Reading a minibinder's interface with a phage connector protein

The target is a phage gp6-like head-tail connector protein, or possibly one domain of it. Its site is mostly helical, running from V62, R65, M66, Q69 and Y73 through a loop around T84 to the stretch from F86 to Q105.

Target sequence: MGEEDLVTILEETKRYLNIENEDTDFDLELTDAIENSLMTATQLTEDPALPQSASDDYPTTVLGRMLRQYVNYSVKLAFDPPATSFTIEAIKQLRSEIEWRLTIQRN

Starting binder, 73 residues with two helices facing the site: SEAAKKALRLLDEGQEAFLDFMDMVLEELEEVEEAPEEEMSKEEKDARLESVLQSAKRVLKLVRKYAAEIAAQ

Co-folded model of the target and the binder:
Amino acid sequence: MGEEDLVTILEETKRYLNIENEDTDFDLELTDAIENSLMTATQLTEDPALPQSASDDYPTTVLGRMLRQYVNYSVKLAFDPPATSFTIEAIKQLRSEIEWRLTIQRN
Amino acid sequence: SEAAKKALRLLDEGQEAFLDFMDMVLEELEEVEEAPEEEMSKEEKDARLESVLQSAKRVLKLVRKYAAEIAAQ
């Protein structure tokens, strides 16, 4: 991630899902899911400075990394769920833990 | 609350490691799911997947217990 090679939230989510950037077939659907997840994270943290658009970048902080994983897990469950109930449950548990941590950060 | 904020600050030094742990758990699960059946039978996969899931749940439970103990101080 250099100064000339910014990675948007949409691009990072596509990387996580193994979707090539040139494959734009799901971009609108992914954008909607991403922005819903970002809105939820904003509500949990009560932090209006968090990114709101799939065209934004994640902050380079620990909070930004936490947000990246939250969005990736949320979109994975919605659009490309794992093959087994074990992995689906794992993602749900890990996402729930992130939600708890996001809530703790408010105020 | 202020107690919850204090607990989060005391957990902060381990925060990145815990985020690594989450990714590592999911990577392990996906590797098992993707293994060819010639290398790992369905029953072997299910046992491994359940073992990893239960280990991850135990870690999550311990982290929550530690945070609760800090908040109670």
């Amino acid at each position: 991630m250099g100064e000339e090679d910014l990675v948007t939230i949409l691009e990072e989510t596509k990387r996580y899902l193994n979707i090539e950037n040139e494959d734009t077939d799901f971009d609108l659907e992914l954008t909607d899911a991403i922005e819903n997840s970002l809105m939820t994270a904003t509500q949990l943290t009560e932090d209006p400075a968090l990114p709101q658009s799939a065209s934004d970048d994640y902050p380079t902080t620990v909070l930004g990394r936490m947000l990246r994983q939250y969005v990736n897990y949320s979109v994975k469950l919605a659009f490309d769920p794992p093959a087994t109930s074990f992995t689906i449950e794992a993602i749900k548990q890990l996402r729930s833990e992130i939600e708890w941590r996001l809530t703790i950060q408010r105020n | 609350s202020e107690a919850a904020k204090k607990a989060l600050r005391l957990l902060d030094e381990g925060q990145e490691a815990f985020l690594d742990f989450m990714d590592m758990v999911l990577e392990e699960l996906e590797e098992v799911e993707e293994a060819p059946e010639e290398e790992m039978s369905k029953e072997e996969k299910d046992a491994r997947l359940e073992s990893v899931l239960q280990s991850a749940k135990r870690v999550l439970k311990l982290v929550r217990k530690y945070a609760a103990e800090i908040a109670a101080q």

Every structure and binding effect here is computed, not measured. Changes are always in the binder, and each variant is built on the current lead and compared with it.

1. L8Y/R64M. L8, in helix 1, rests on the target's I104, while R64, in helix 2, forms a salt bridge with its E97 and lies against W100. Carrying both changes, the binder is predicted to interact far more weakly than the starting design. No reliable pose emerges. A bulkier ring or the loss of the positive charge could be responsible.

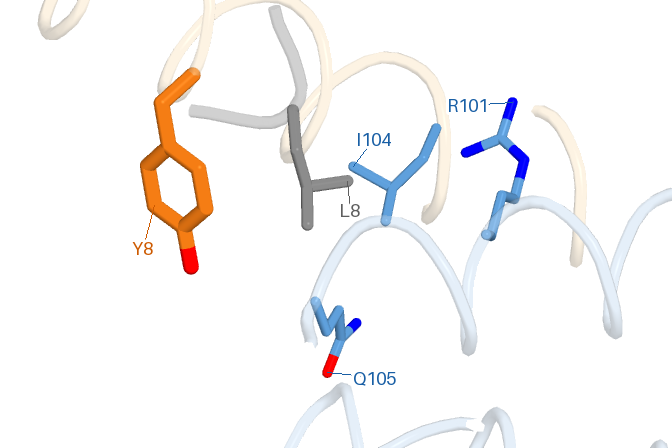
L8Y laid onto the earlier design's pose near target R101, I104 and Q105, with the old side chain gray, the new one orange and target residues blue. Each close-up shows one of several predicted models, with close polar atoms joined by dashes; the text counts only contacts that most of the models share.

2. M22A. M22, in helix 1, reaches the target's Y73, L94, E97 and I98. According to the model, alanine increases binding, and this becomes the current lead. A22 still touches Y73 and L94, while binder Q15 and F18 gain contact with target R101 and I98, respectively. A smaller side chain may let the helix settle better.

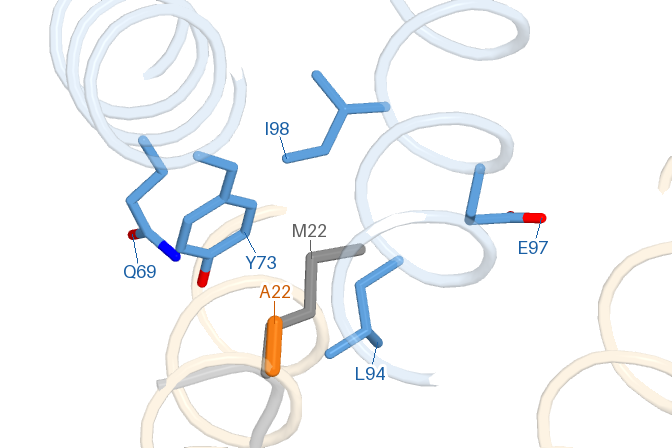
M22A with target Y73, L94, E97 and I98.

3. F18Y/L53I. F18, in helix 1, lies across target E97, I98 and R101, and L53, in helix 2, meets F86, E89 and A90. The computed effect on binding is strongly negative. Y18 adds a hydrogen bond to the target's L94 backbone, but I53 only grazes F86 and A90, and binder E33 loses its bond to the T84 backbone. Branching near the backbone may suit position 53 poorly, though tyrosine could also be costly.

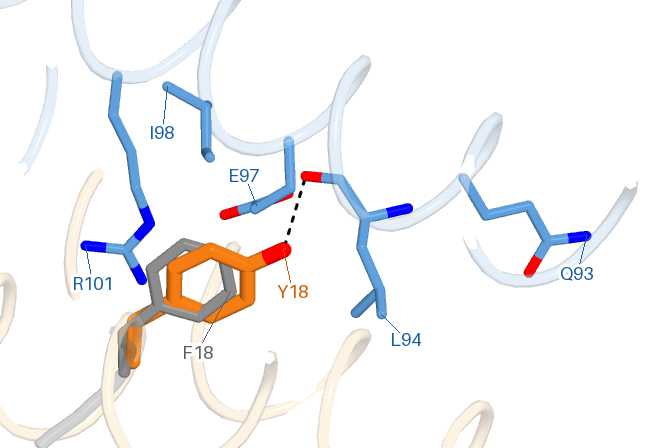
F18Y with target L94, E97, I98 and R101.

4. A22P/V63E. A22 touches target Y73 and L94, and V63, in helix 2, just brushes E97 and R101. Predicted affinity falls far below the current lead's. P22 keeps both contacts. E63 pairs with R101 but sits near the like-charged E97, and binder Q15 loses its R101 hydrogen bond. Helix strain from proline and charge repulsion are both plausible causes.

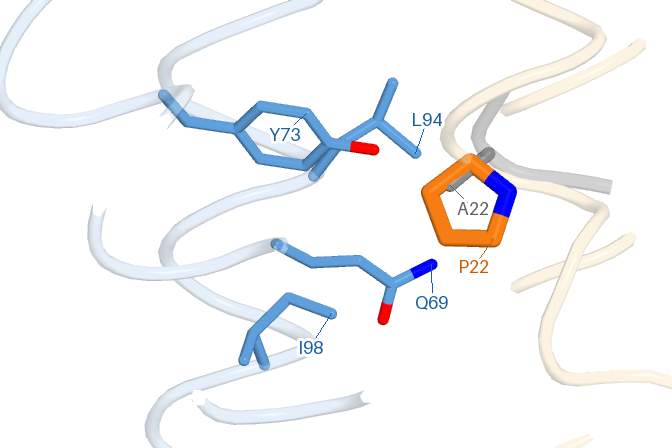
A22P with target Q69, Y73, L94 and I98.

5. E50K. E50, in helix 2, leans on the target's F86. The variant is predicted to be on par with the current lead, which stays. K50 touches the same ring, suggesting that the side chain's carbon stem matters more than the charge at its tip.

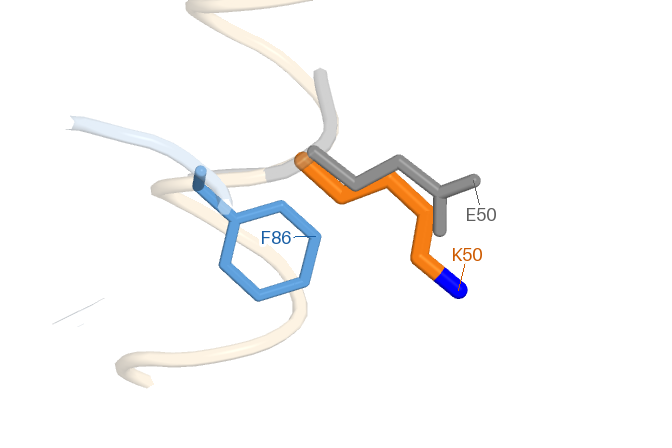
E50K beside target F86.

6. D20E/R64E. D20, in helix 1, forms a salt bridge with target R65, and R64 forms one with E97. This variant is predicted to bind less strongly. E20 finds no lasting partner, and E64, though still against W100, puts a negative charge beside E97. Repulsion there is a reasonable suspect, but both bridges disappear together.

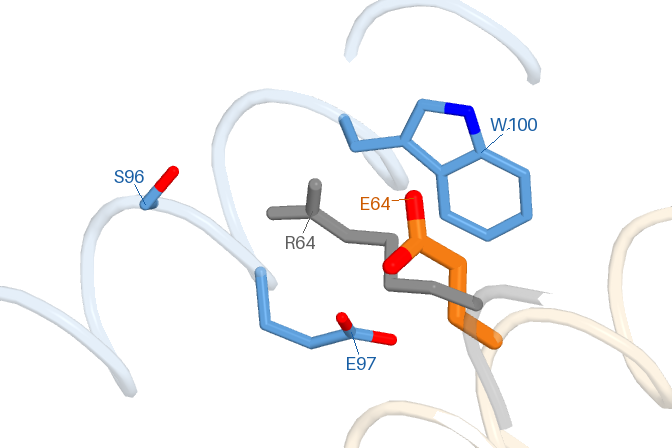
R64E with target S96, E97 and W100.

7. L19A/L49I. L19, in helix 1, nestles against target R65, M66 and Q69, with a backbone hydrogen bond to Q69. L49, in helix 2, covers T84 and F86. With these changes, the modelled interaction is much weaker. There is no trustworthy pose to inspect, but alanine may leave a gap and isoleucine may fit differently from leucine.

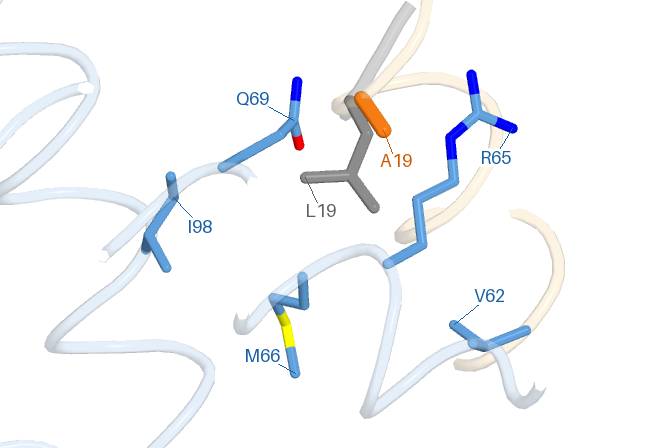
L19A with target V62, R65, M66 and Q69.

8. E33I/L60F. E33, in helix 1, hydrogen-bonds to target T84, including its backbone, and to T87. L60, in helix 2, contacts Q93, L94 and E97. The model shows a large decrease in binding. I33 cannot make those bonds and hardly reaches the threonines, while F60 keeps L94 and E97. Losing a polar anchor probably hurts, and the larger ring may too.

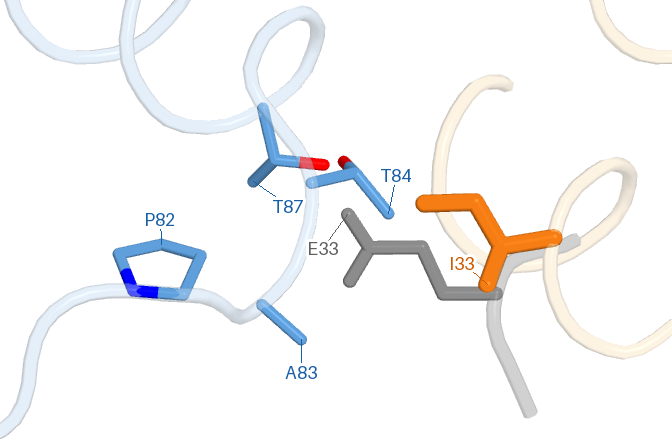
E33I with target P82, A83, T84 and T87.

9. D23S/K57E. D23, in helix 1, hydrogen-bonds to target Q69 and Y73, and K57, in helix 2, lies along Q93. The pair computes as very unfavorable for binding. Both replacements only skim the target, and binder E33 and L49 lose some contact with T84. The acid at 57 might be repelled by the target's nearby E89, although serine's part cannot be separated.

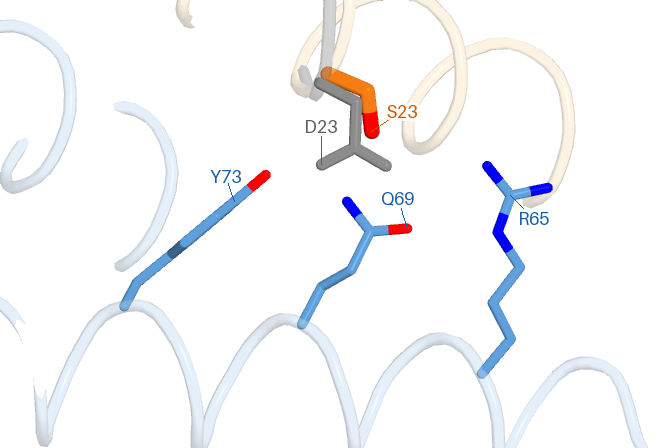
D23S with target R65, Q69 and Y73.

10. Q15N/L29M. Both sit in helix 1, where Q15 touches target V62 and M66 and hydrogen-bonds to R101, and L29 touches T87. Predicted affinity improves, making this the current lead. N15 keeps M66 and the R101 bond, M29 spreads across F86, T87 and A90, and binder E16 gains a salt bridge with R65. Methionine's flexible reach may help, but neither change is tested alone.

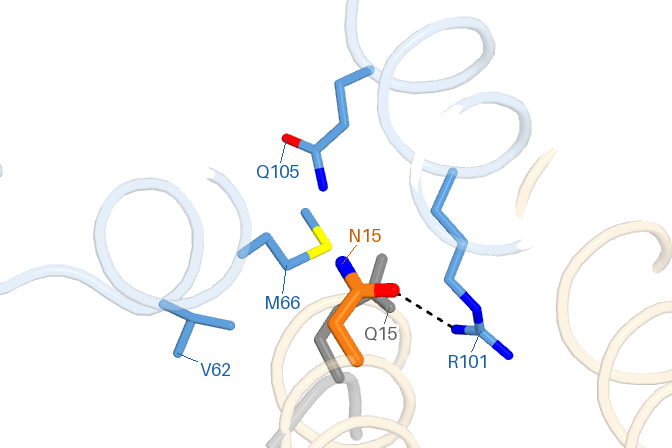
Q15N with target V62, M66, R101 and Q105.

11. D20Y/D23E. In the current lead, both aspartates form salt bridges with target R65. The new binder is expected to be tighter, so it takes over as lead. Yet Y20 has no stable contact and E23 merely grazes the target's Y73. The contacts do not explain the gain.

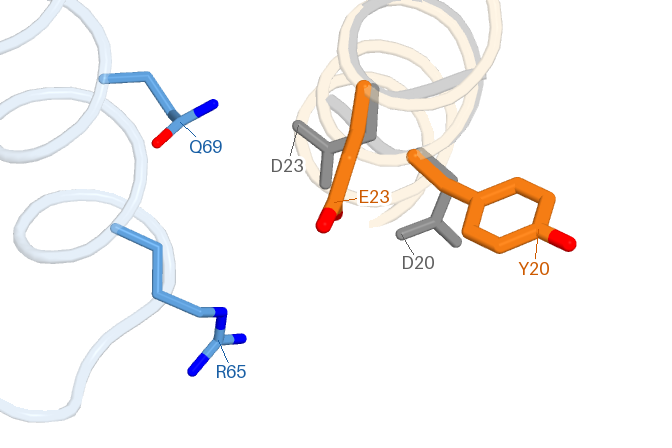
D20Y/D23E with target R65 and Q69.

12. F18L/E69A. F18 now spans target L94, E97, I98 and R101, while the binder's E69, in helix 2, has no regular partner. The variant is predicted to bind about as strongly, and the lead is unchanged. L18 keeps only E97 and R101, and A69 stays out of contact. The full ring seems dispensable.

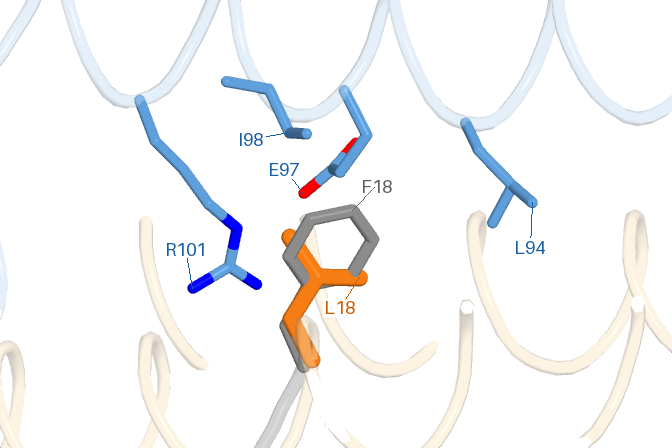
F18L with target L94, E97, I98 and R101.

13. N15L/Y66I. N15 touches target M66 and hydrogen-bonds to R101, whereas the binder's Y66, in helix 2, makes no consistent contact. The resulting interaction is predicted to be weaker. L15 retains M66 but cannot bond to R101, binder L19 slips off M66, and I66 remains uninvolved. The missing amide is the likelier cause, since both glutamine and asparagine can supply that bond.

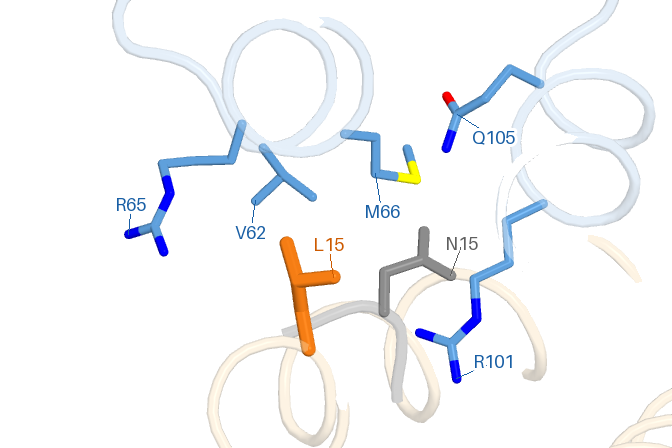
N15L with target V62, M66 and R101.

14. D12E/D46E. D12, in helix 1, touches target V62, and D46, in helix 2, touches F86 at the other end of the site. In the model, binding drops sharply. The binder adopts a different pose, with neither glutamate holding a contact. Why such conservative changes move it is unclear.

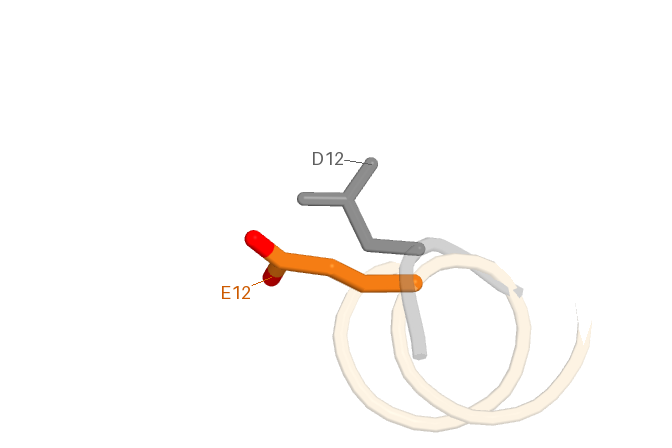
D12E with the old binder laid onto the new pose and no target residue close enough to draw.

15. A47E. A47, in helix 2, has no sustained contact with the target. The computed outcome is essentially flat, and the change is not kept. E47 makes no contact either, as would fit a position outside the interface.

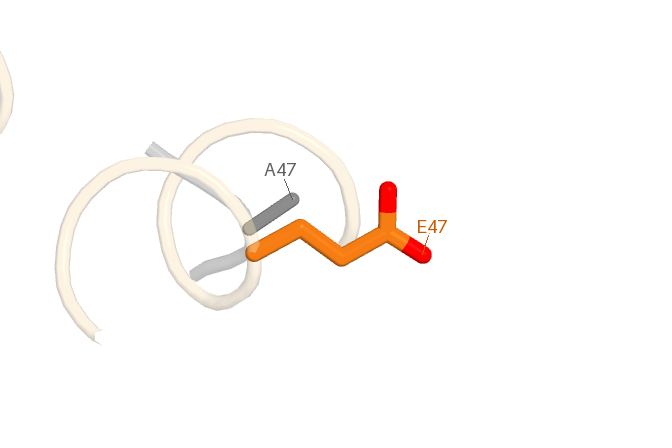
A47E, with no target residue close enough to draw.

16. L19F. L19 sits against target R65, M66 and Q69. Expected affinity is lower than the current lead's. F19 meets the same residues, but binder N15 shifts from M66 to V62. The ring may be too bulky, nudging its neighbors out of place.

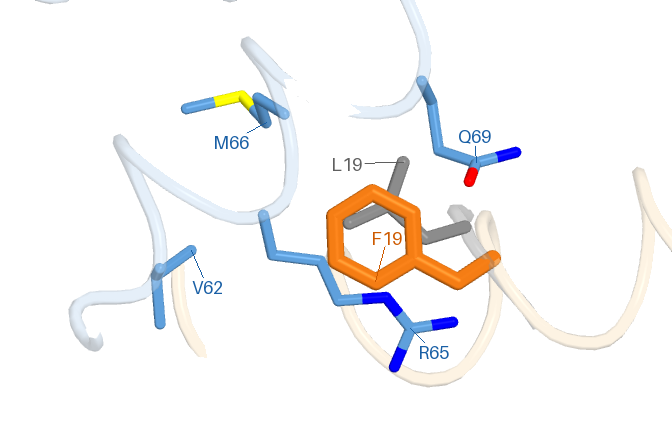
L19F with target V62, R65, M66 and Q69.

17. Y20D/R48Y. Neither Y20 nor R48, in helix 2, holds a target contact. This binder is modelled as roughly level with the current lead and does not replace it. D20 regains its salt bridge with target R65 as binder E16 loses its own, and Y48 finds no partner. Exchanging one acid for another at R65 may bring little net benefit.

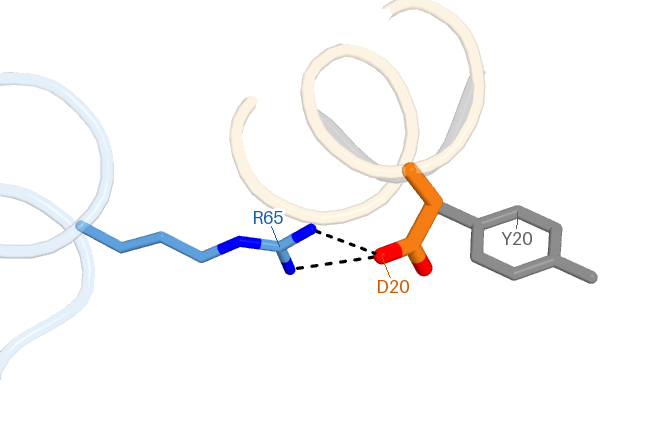
Y20D beside target R65.

18. F18L. This time the change comes alone, again replacing the ring that spans target L94, E97, I98 and R101. The variant is expected to bind about as well, so F18 stays. L18 gives up L94 and I98, but binder L19 picks up I98 and A22 regains Y73, which may compensate.

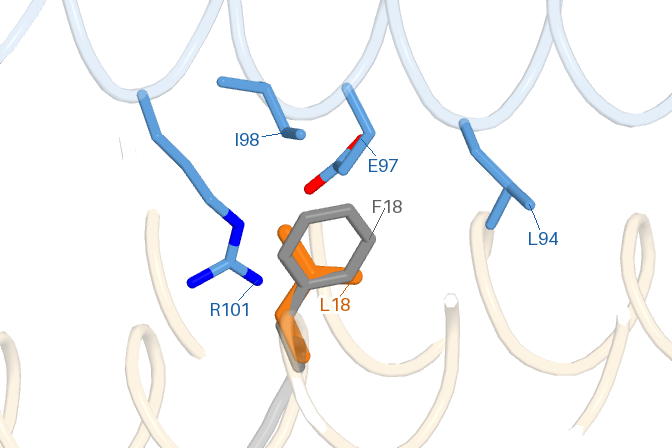
F18L alone, with target L94, E97, I98 and R101.

19. D46L/R64K. D46 touches target F86, and R64 pairs with E97 while resting on W100. Carrying both changes, the binder is predicted to roughly match the current lead, which stands. L46 still meets F86, and K64 preserves both the salt bridge and the W100 contact. Either long, positive side chain appears to serve at 64.

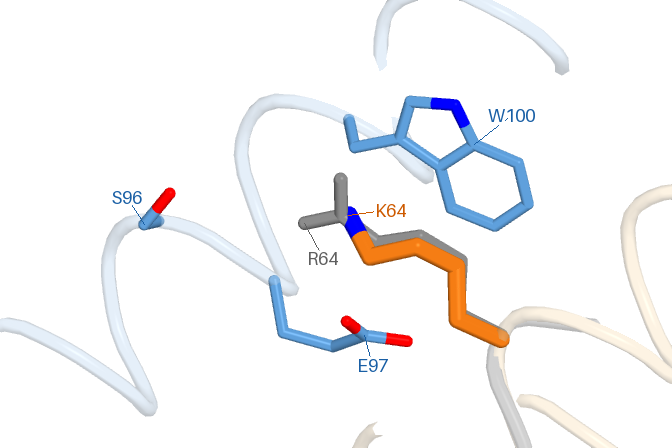
R64K with target S96, E97 and W100.

The best design overall is variant 11, which carries Q15N/D20Y/M22A/D23E/L29M. It is predicted to bind far better than the start, with a confidently modelled interface.

Final sequence: SEAAKKALRLLDEGNEAFLYFAEMVLEEMEEVEEAPEEEMSKEEKDARLESVLQSAKRVLKLVRKYAAEIAAQ

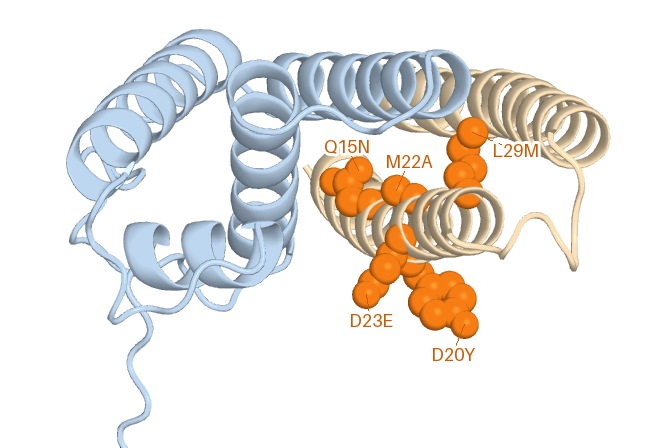
The final complex, with the target pale blue, the binder pale orange and side chains that differ from the start as orange spheres.

For this target, the predictions favor a nonpolar core of well-matched side chains. Binder position 19 prefers leucine to phenylalanine against target R65, M66 and Q69, and position 22 prefers alanine to methionine near L94. Position 18 accepts phenylalanine or leucine. Binder L26, M29, L49, L53 and L60 complete the cover over target Y73, F86, A90 and L94.

Around that core, the predictions favor an amide at binder position 15 for target R101, glutamate at 33 for T84 and T87, and arginine or lysine at 64 for E97 and W100, though the evidence comes from paired changes. Binder positions 47 and 50 tolerate the charge changes tried, and 20 need not pair with target R65.

The models argue for avoiding extra bulk at 19 and, more tentatively, proline at 22, isoleucine at 49 or 53, acids at 57, 63 or 64 facing the target's glutamates, and lengthening D12 and D46 together.